The starting design is a 65-residue minibinder that lays two helices against its target, a bacterial regulatory protein of the TetR family from an unclassified Pseudovibrio.

Starting design: MTEEEQFKTAFELNTLGLELIKELRESGAITDEEASKLVKKLRKKWNGVLRYFFLGEPPFSSDDD

Target: MTEKTKLTALDWIKGGFRSLAANGPQSLKAEALARTLKVSKGSFYWHFKDVAALKRAMLDHWEQLATQQIIAQVDAGSPAPKQRLYDLIEIAASEVSLEYGATGVSAAIRNWAQFDDLAGAYMSKIDQRRLEYVEQLFSQIPQTQRHAKINSQILYSTLIGAQQLEEADQKACLKHTLNIMMSGNRPTPV

Co-folded model of the target and the binder:
Amino acid sequence: MTEKTKLTALDWIKGGFRSLAANGPQSLKAEALARTLKVSKGSFYWHFKDVAALKRAMLDHWEQLATQQIIAQVDAGSPAPKQRLYDLIEIAASEVSLEYGATGVSAAIRNWAQFDDLAGAYMSKIDQRRLEYVEQLFSQIPQTQRHAKINSQILYSTLIGAQQLEEADQKACLKHTLNIMMSGNRPTPV
Amino acid sequence: MTEEEQFKTAFELNTLGLELIKELRESGAITDEEASKLVKKLRKKWNGVLRYFFLGEPPFSSDDD
């Protein structure tokens, strides 16, 4: 049931994410997307000069929604770094991390980045920003500051891994990992 | 106003709201608890905007305003 006769730029971006998740990055072509969206190839060029422009718009949207907005929400809510880590997990595993109406968008972008220079540059920047933010939080917590870099890598790796598992409870995996890290291994002095 | 322009406007408003809450908390004009409550309210509305634009679902009711 399609009542829309003219797509917006946002419609093409949403269609791009769905096609990427379902069919892989080779499906990001004007003609293939137009067929999937049941419109003419010409209507694509009303919005995007070429496929590279669509790809950049998709990656800009992903960086803004999946990284910048999440960090801004965590920073605004609490000054306490421990609470920020738990808030971050809650938001990252919540509906705000919706994948543009398609499952597996995060994993699909990571796979795309292995074979595409533009996506690779975006993924490297996003990974660095996320790892640095989480490391900064761990470094401000006495229980975790000694191992802040590796804890950041483990927690982030846990997210990436849980996104690949069909039955994984992402929130539970992340929370359990963080709880272990907050327990520490140091004997309490007497 | 096009759907893309509507989304961009909502994104900018959400960003400005978060920045204002953070600035008010950091200045001491509001407490940490007040800031946390405001962020939760804003996040709920922002999730409604995302569901509207990406899932086609109705946004939250105006009664939350």

The binder's first helix runs from Phe7, which rests on target Leu10, His61 and Leu65, past target Gln69, to Arg25, which hydrogen-bonds to the target backbone at Asp75 and Ala76. The second helix runs back from target Pro79 toward target Lys14 and Tyr100. All structures and outcomes here are computed, so experiments might show something different. Each round makes substitutions in the parent sequence, the best design so far.

## Round 1: D32P

What happens when Asp32, early in the binder's second helix, becomes proline?

Prediction: D32P is expected to help, and it enters the parent sequence. Both side chains lie against target Pro79, but proline offers a nonpolar ring and may steady the start of the helix. Binder Arg25 and Ser36 gain hydrogen bonds to the backbone of target Gly77 and Ser78, respectively, although binder Glu3 loses its salt bridge to target Lys4.

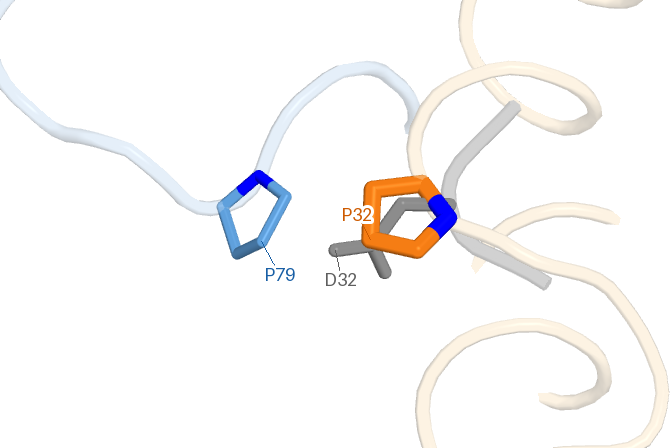
D32P beside target Pro79, with the old side chain gray, the new one orange and the target's residues blue. Here and below, any dashes link polar atoms that lie close in one sampled model; some don't hold up in repeat predictions, and the text doesn't count them.

## Round 2: E57I and P59Y

How does the binder fare with isoleucine and tyrosine in the loop after its second helix?

Prediction: E57I with P59Y gives a poorer predicted binder, and neither is kept. Neither position holds a lasting target contact before or after. Elsewhere, binder Leu50 gains target Leu65 and binder Glu3 leaves target Leu10, which does not clearly explain the result.

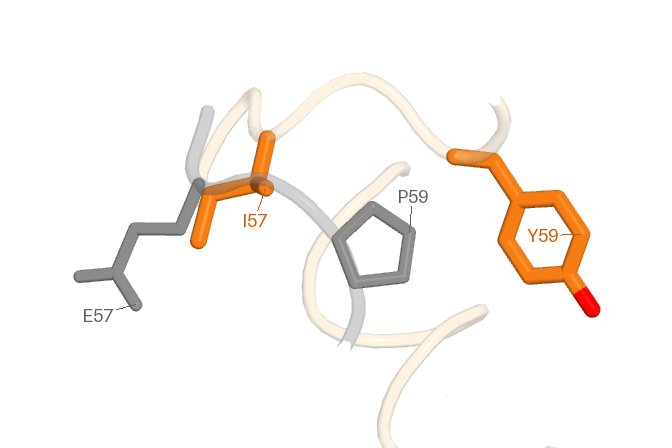
E57I and P59Y, with no target residue near enough to draw.

## Round 3: L55P

What does proline do in place of Leu55, at the end of the binder's second helix?

Prediction: L55P is predicted to be very harmful and is dropped. Leucine only grazes target Gly101, and proline only grazes target Lys14. The cost may lie in the backbone: proline lacks an amide hydrogen and could distort the helical turn carrying binder Phe53 and Phe54.

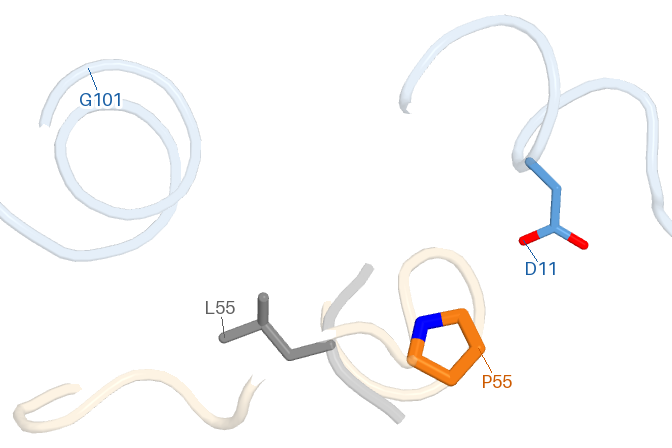
L55P with target Asp11 and Gly101.

## Round 4: E4S

Does it matter if Glu4, in the binder's first helix, shortens to serine?

Prediction: E4S leaves predicted binding essentially unchanged, so the parent sequence stays. Glutamate brushes target Ala9 and Leu10, whereas serine hydrogen-bonds to target Thr8 and the Leu10 backbone. At the interface's edge, these bonds may merely replace bonds to water.

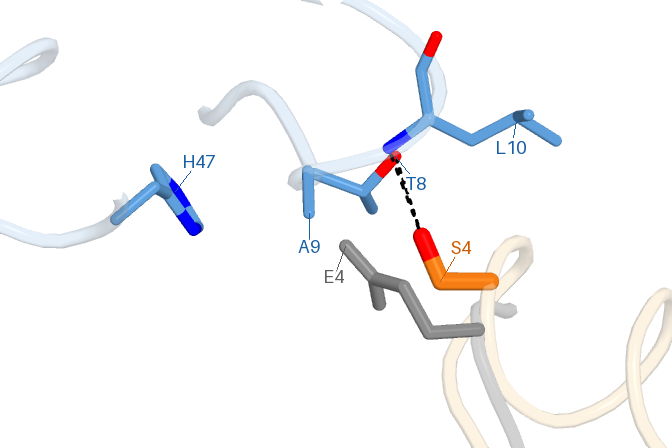
E4S with target Thr8, Ala9, Leu10 and His47.

## Round 5: F11Y

What follows from adding a hydroxyl to Phe11 in the binder's first helix?

Prediction: F11Y is predicted to be harmless, but brings no clear gain and is not kept. Either ring lies against target Gln64, Leu65 and Gln69, suggesting that this partly polar surface accepts a hydroxyl without rewarding it.

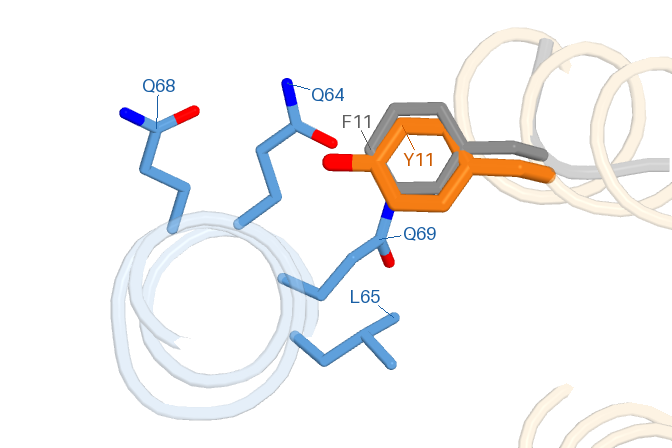
F11Y with target Gln64, Leu65, Gln68 and Gln69.

## Round 6: F7S and F53Y

What if a phenylalanine on each binder helix changes, Phe7 to serine and Phe53 to tyrosine?

Prediction: With F7S and F53Y, predicted binding is greatly reduced, and both are discarded. Phe7 rests on target His61 and Leu65, while Ser7 scarcely reaches target Leu10. Binder Tyr53 keeps the old ring's contact with Leu10 and adds a backbone hydrogen bond to target Lys14. Losing the Phe7 ring seems the likelier cause, though the pairing leaves that open.

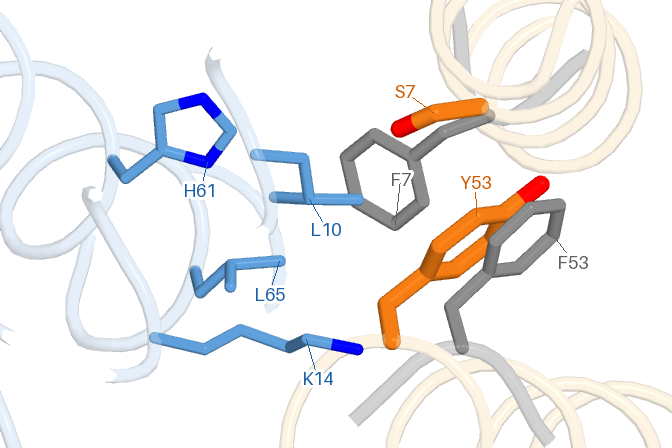
F7S and F53Y with target Leu10, Lys14, His61 and Leu65.

## Round 7: F7K

How does lysine compare with phenylalanine at binder position 7?

Prediction: F7K makes a much poorer predicted binder, so Phe7 stays. The parent's ring sits against target His61 and Leu65, but the variant cannot be placed reliably on the target. A charge is plausibly costly on this largely nonpolar patch.

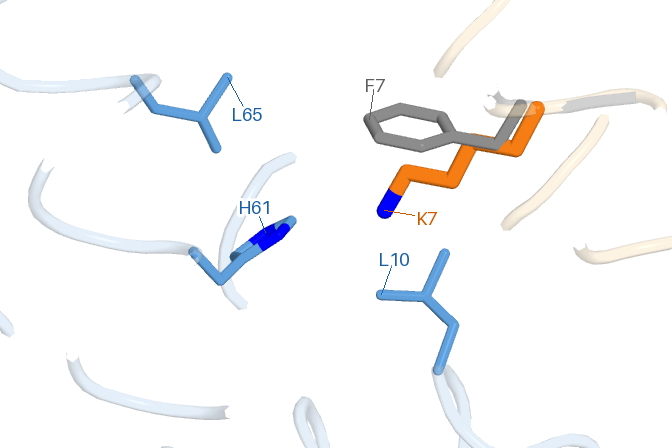
F7K with target Leu10, His61 and Leu65.

## Round 8: N14Y

What is the effect of tyrosine in place of Asn14, midway along the binder's first helix?

Prediction: N14Y is expected to hurt badly and is rejected. Asparagine hydrogen-bonds to target Gln69; with tyrosine, no dependable arrangement of the complex emerges. The large ring may both break that bond and crowd the helix away.

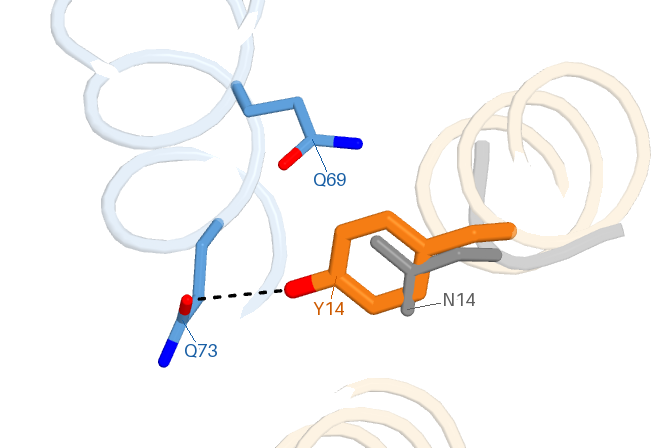
N14Y with target Gln69 and Gln73.

## Round 9: F7H and K22R

How does the binder respond to histidine at position 7 and arginine at 22, both in its first helix?

Prediction: F7H with K22R sharply reduces predicted binding, and the parent sequence stands. Arg22 touches target Ala76 as lysine does. His7 meets target Leu10 instead of His61 and Leu65. A smaller, more polar ring may suit that patch poorly, although K22R could share the blame.

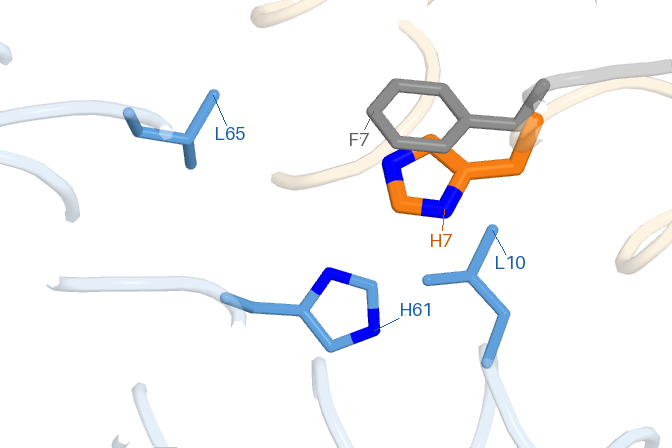
F7H with target Leu10, His61 and Leu65.

## Round 10: F54Q

What happens when Phe54, late in the binder's second helix, becomes glutamine?

Prediction: F54Q is predicted to be harmful and is not adopted. Phenylalanine nestles among target Leu10, Lys14, Leu65 and Tyr100. Glutamine retains only Tyr100 of these and adds a backbone hydrogen bond to target Arg18, which apparently cannot repay the lost nonpolar contact.

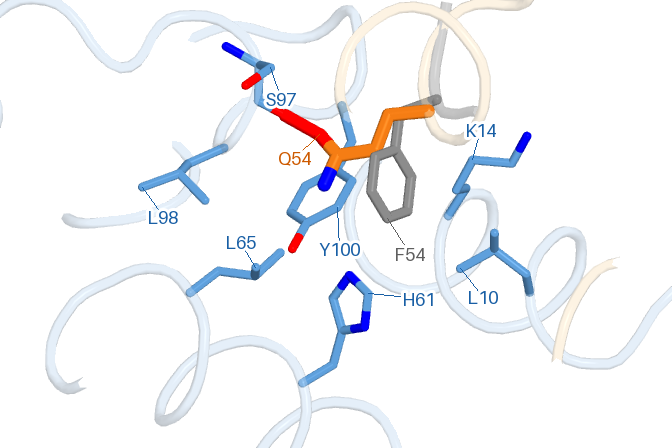
F54Q with target residues including Leu10, Lys14, Leu65 and Tyr100.

## Round 11: R51F

Does exchanging Arg51 for phenylalanine in the binder's second helix make a difference?

Prediction: R51F yields a poorer predicted binder, so arginine remains. Neither side chain engages the target steadily. Binder Glu3 loses its hydrogen bond to target Thr8, but contacts at position 51 offer no explanation.

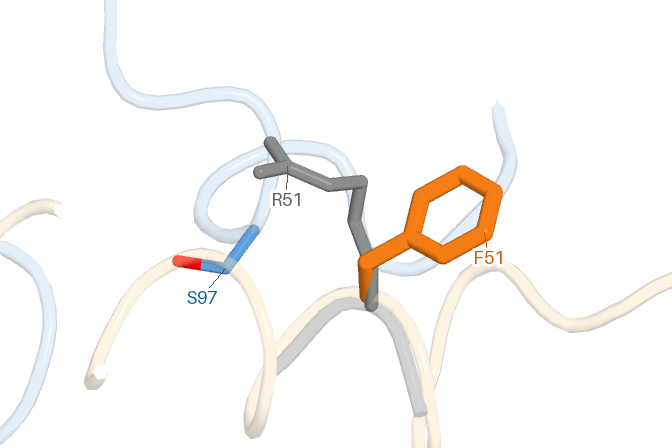
R51F with target Ser97.

## Round 12: L18F and L55Y

What if a leucine on each binder helix becomes aromatic?

Prediction: L18F with L55Y is expected to hurt greatly, and both leucines stay. Phe18 keeps leucine's partners, target Ala72, Gln73 and Ala76. Tyr55 turns a glancing touch of target Gly101 into closer contact and a hydrogen bond to its backbone. However, binder Ser36 loses its bond to target Ser78, and binder Val39 leaves target Gln73. Added bulk may disturb the fit there, though neither substitution is tested alone.

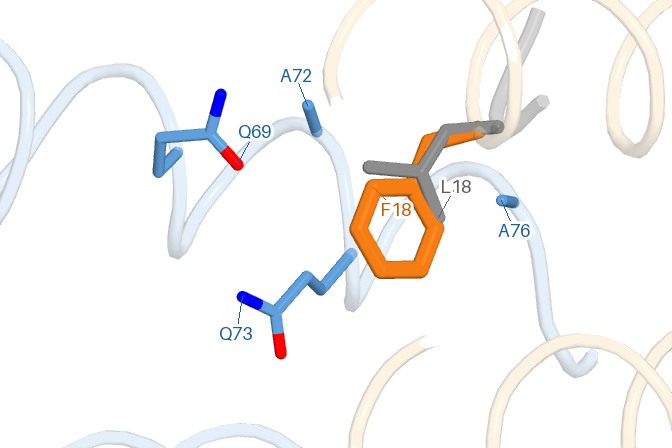
L18F with target Gln69, Ala72, Gln73 and Ala76.

## Round 13: F54T

How does threonine fare at binder position 54?

Prediction: F54T is predicted to be very harmful and is set aside. Threonine still touches target Tyr100 but gives up the ring's contacts with target Leu10, Lys14 and Leu65. It is probably too short and polar for this site, and its branching near the backbone tends to disfavor helices.

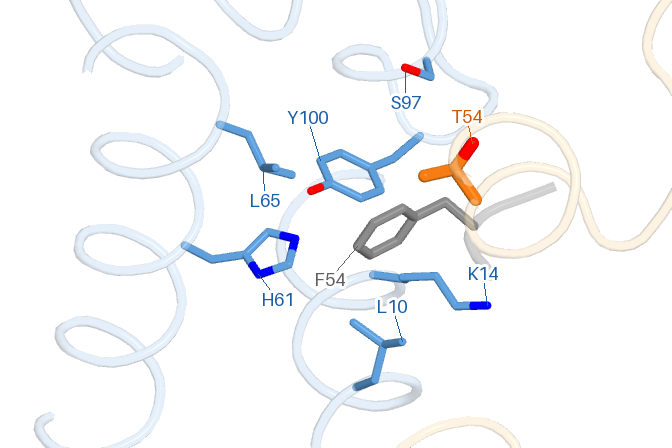
F54T with target residues including Leu10, Lys14, Leu65 and Tyr100.

## Round 14: V39L

What does lengthening Val39 to leucine do in the binder's second helix?

Prediction: V39L gives a far poorer predicted binder, and valine is retained. Valine fits against target Gln73, Ala76 and Gly77, while leucine contacts only Ala76. Binder Arg25 also leaves target Pro79, and binder Ser36 loses its bond to target Ser78. The longer side chain seems to wedge the binder away from this loop.

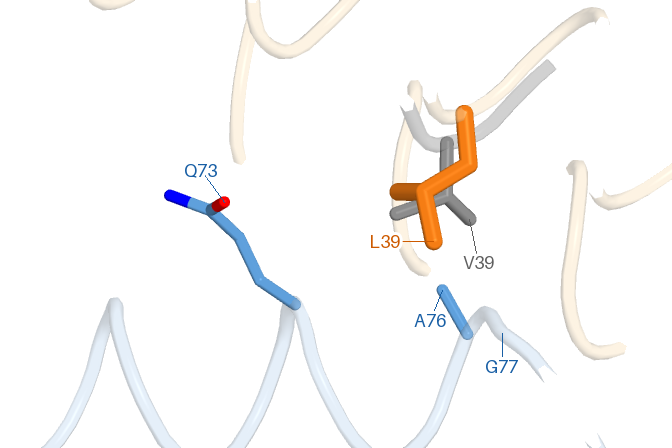
V39L with target Gln73, Ala76 and Gly77.

## Round 15: F11L

What results from trading the ring of binder Phe11 for leucine?

Prediction: Under F11L, predicted binding is about unchanged, and the parent sequence is kept. Leucine stays on target Gln69 but loses target Gln64 and Leu65. Binder Glu3 regains its salt bridge to target Lys4 while leaving target Thr8 and Leu10. Together with F11Y, this suggests a tolerant position that does not require a ring.

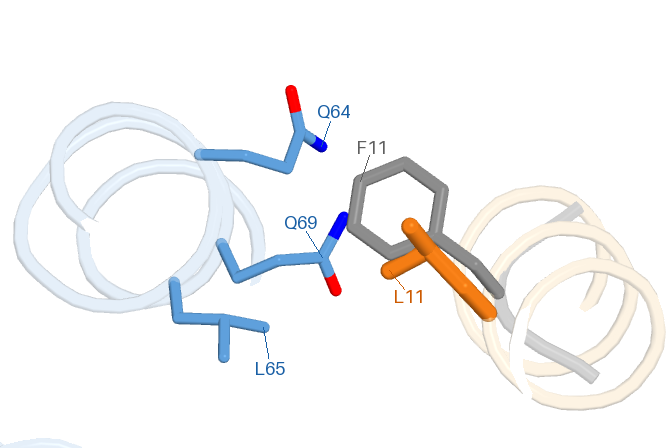
F11L with target Gln64, Leu65 and Gln69.

## Round 16: K45V and L55P

What happens when Pro55 is paired with valine at position 45 of the same binder helix?

Prediction: K45V with L55P is expected to hurt, and neither is carried forward. Position 45 has no stable target contact either way, and Pro55 loses leucine's light touch on target Gly101. The binder shifts, bringing its Trp46, Asn47 and Glu57 against target Leu65, Val96 and Arg18, respectively. The loss is milder than with L55P alone, perhaps because of this repositioning.

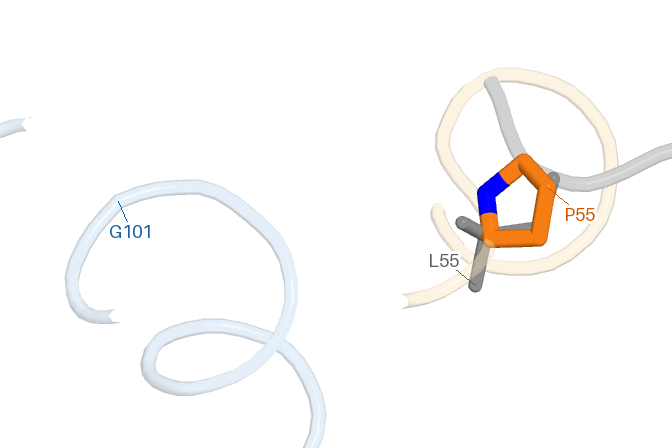
L55P with target Gly101.

## Round 17: F54M and P59Y

How does the binder fare with methionine at position 54 and tyrosine at loop position 59?

Prediction: With F54M and P59Y, predicted binding is improved, and both join the parent sequence. Met54 keeps target Leu10, Lys14 and Tyr100, and exchanges target Leu65 for His61 and Ser97. Binder Leu50 picks up Leu65, and binder Leu55 settles against Ser97 and Tyr100, though binder Phe7 loses His61. A flexible nonpolar chain may fill this site in a way glutamine and threonine cannot. Tyr59, like the proline it replaces, makes no lasting contact, so Met54 is the likelier contributor, but the two are not separated.

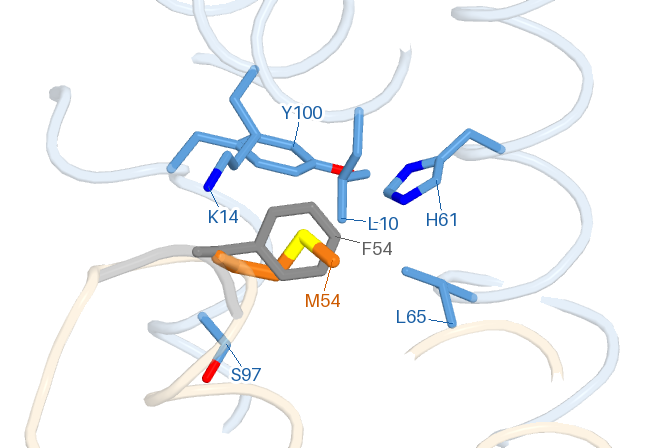
F54M with target Leu10, Lys14, His61, Leu65, Ser97 and Tyr100.

## What the target wants

The best design overall carries D32P, F54M and P59Y. It is a far better predicted binder than the starting design, and its interface is modelled with confidence.

Final design: MTEEEQFKTAFELNTLGLELIKELRESGAITPEEASKLVKKLRKKWNGVLRYFMLGEPYFSSDDD

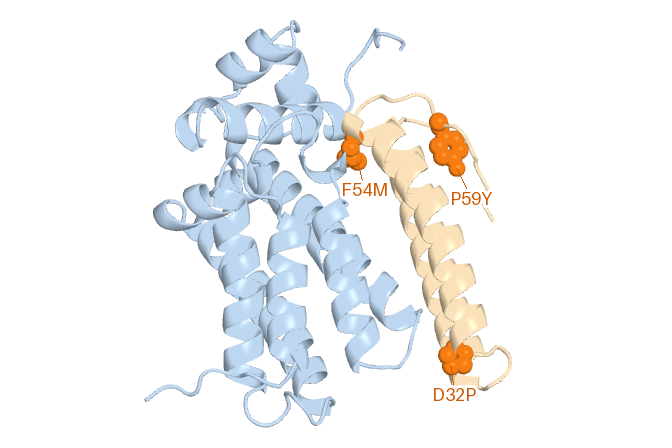
The whole final complex, with the target pale blue, the binder pale orange and the side chains of D32P, F54M and P59Y as orange spheres.

The predictions favor substantial nonpolar side chains over the patch formed by target Leu10, His61, Leu65 and Tyr100. On the binder, that means phenylalanine at 7 and methionine or phenylalanine at 54, flanked by Leu50, Phe53 and Leu55. Every variant with a polar or charged residue at 7 or 54, or proline at 55, has reduced predicted binding.

From target Gln69 to Pro79, the predictions favor a close fit without extra bulk. Binder Asn14 supplies a small hydrogen-bonding group for Gln69, while binder Leu18 and Val39 lie around target Ala76. Binder Pro32 meets Pro79, and binder Arg25 and Ser36 bond to the nearby target backbone. Enlarging binder position 14 or 39 is strongly disfavored, and the same may hold at 18, which changes only in a pair.

Binder positions 4 and 11 tolerate the substitutions tried. Yet a lack of contact does not make a position free to change, as R51F shows, and a new hydrogen bond need not improve predicted binding. The favored binder covers the nonpolar patch while staying snug against the target loop from Gly77 to Pro79.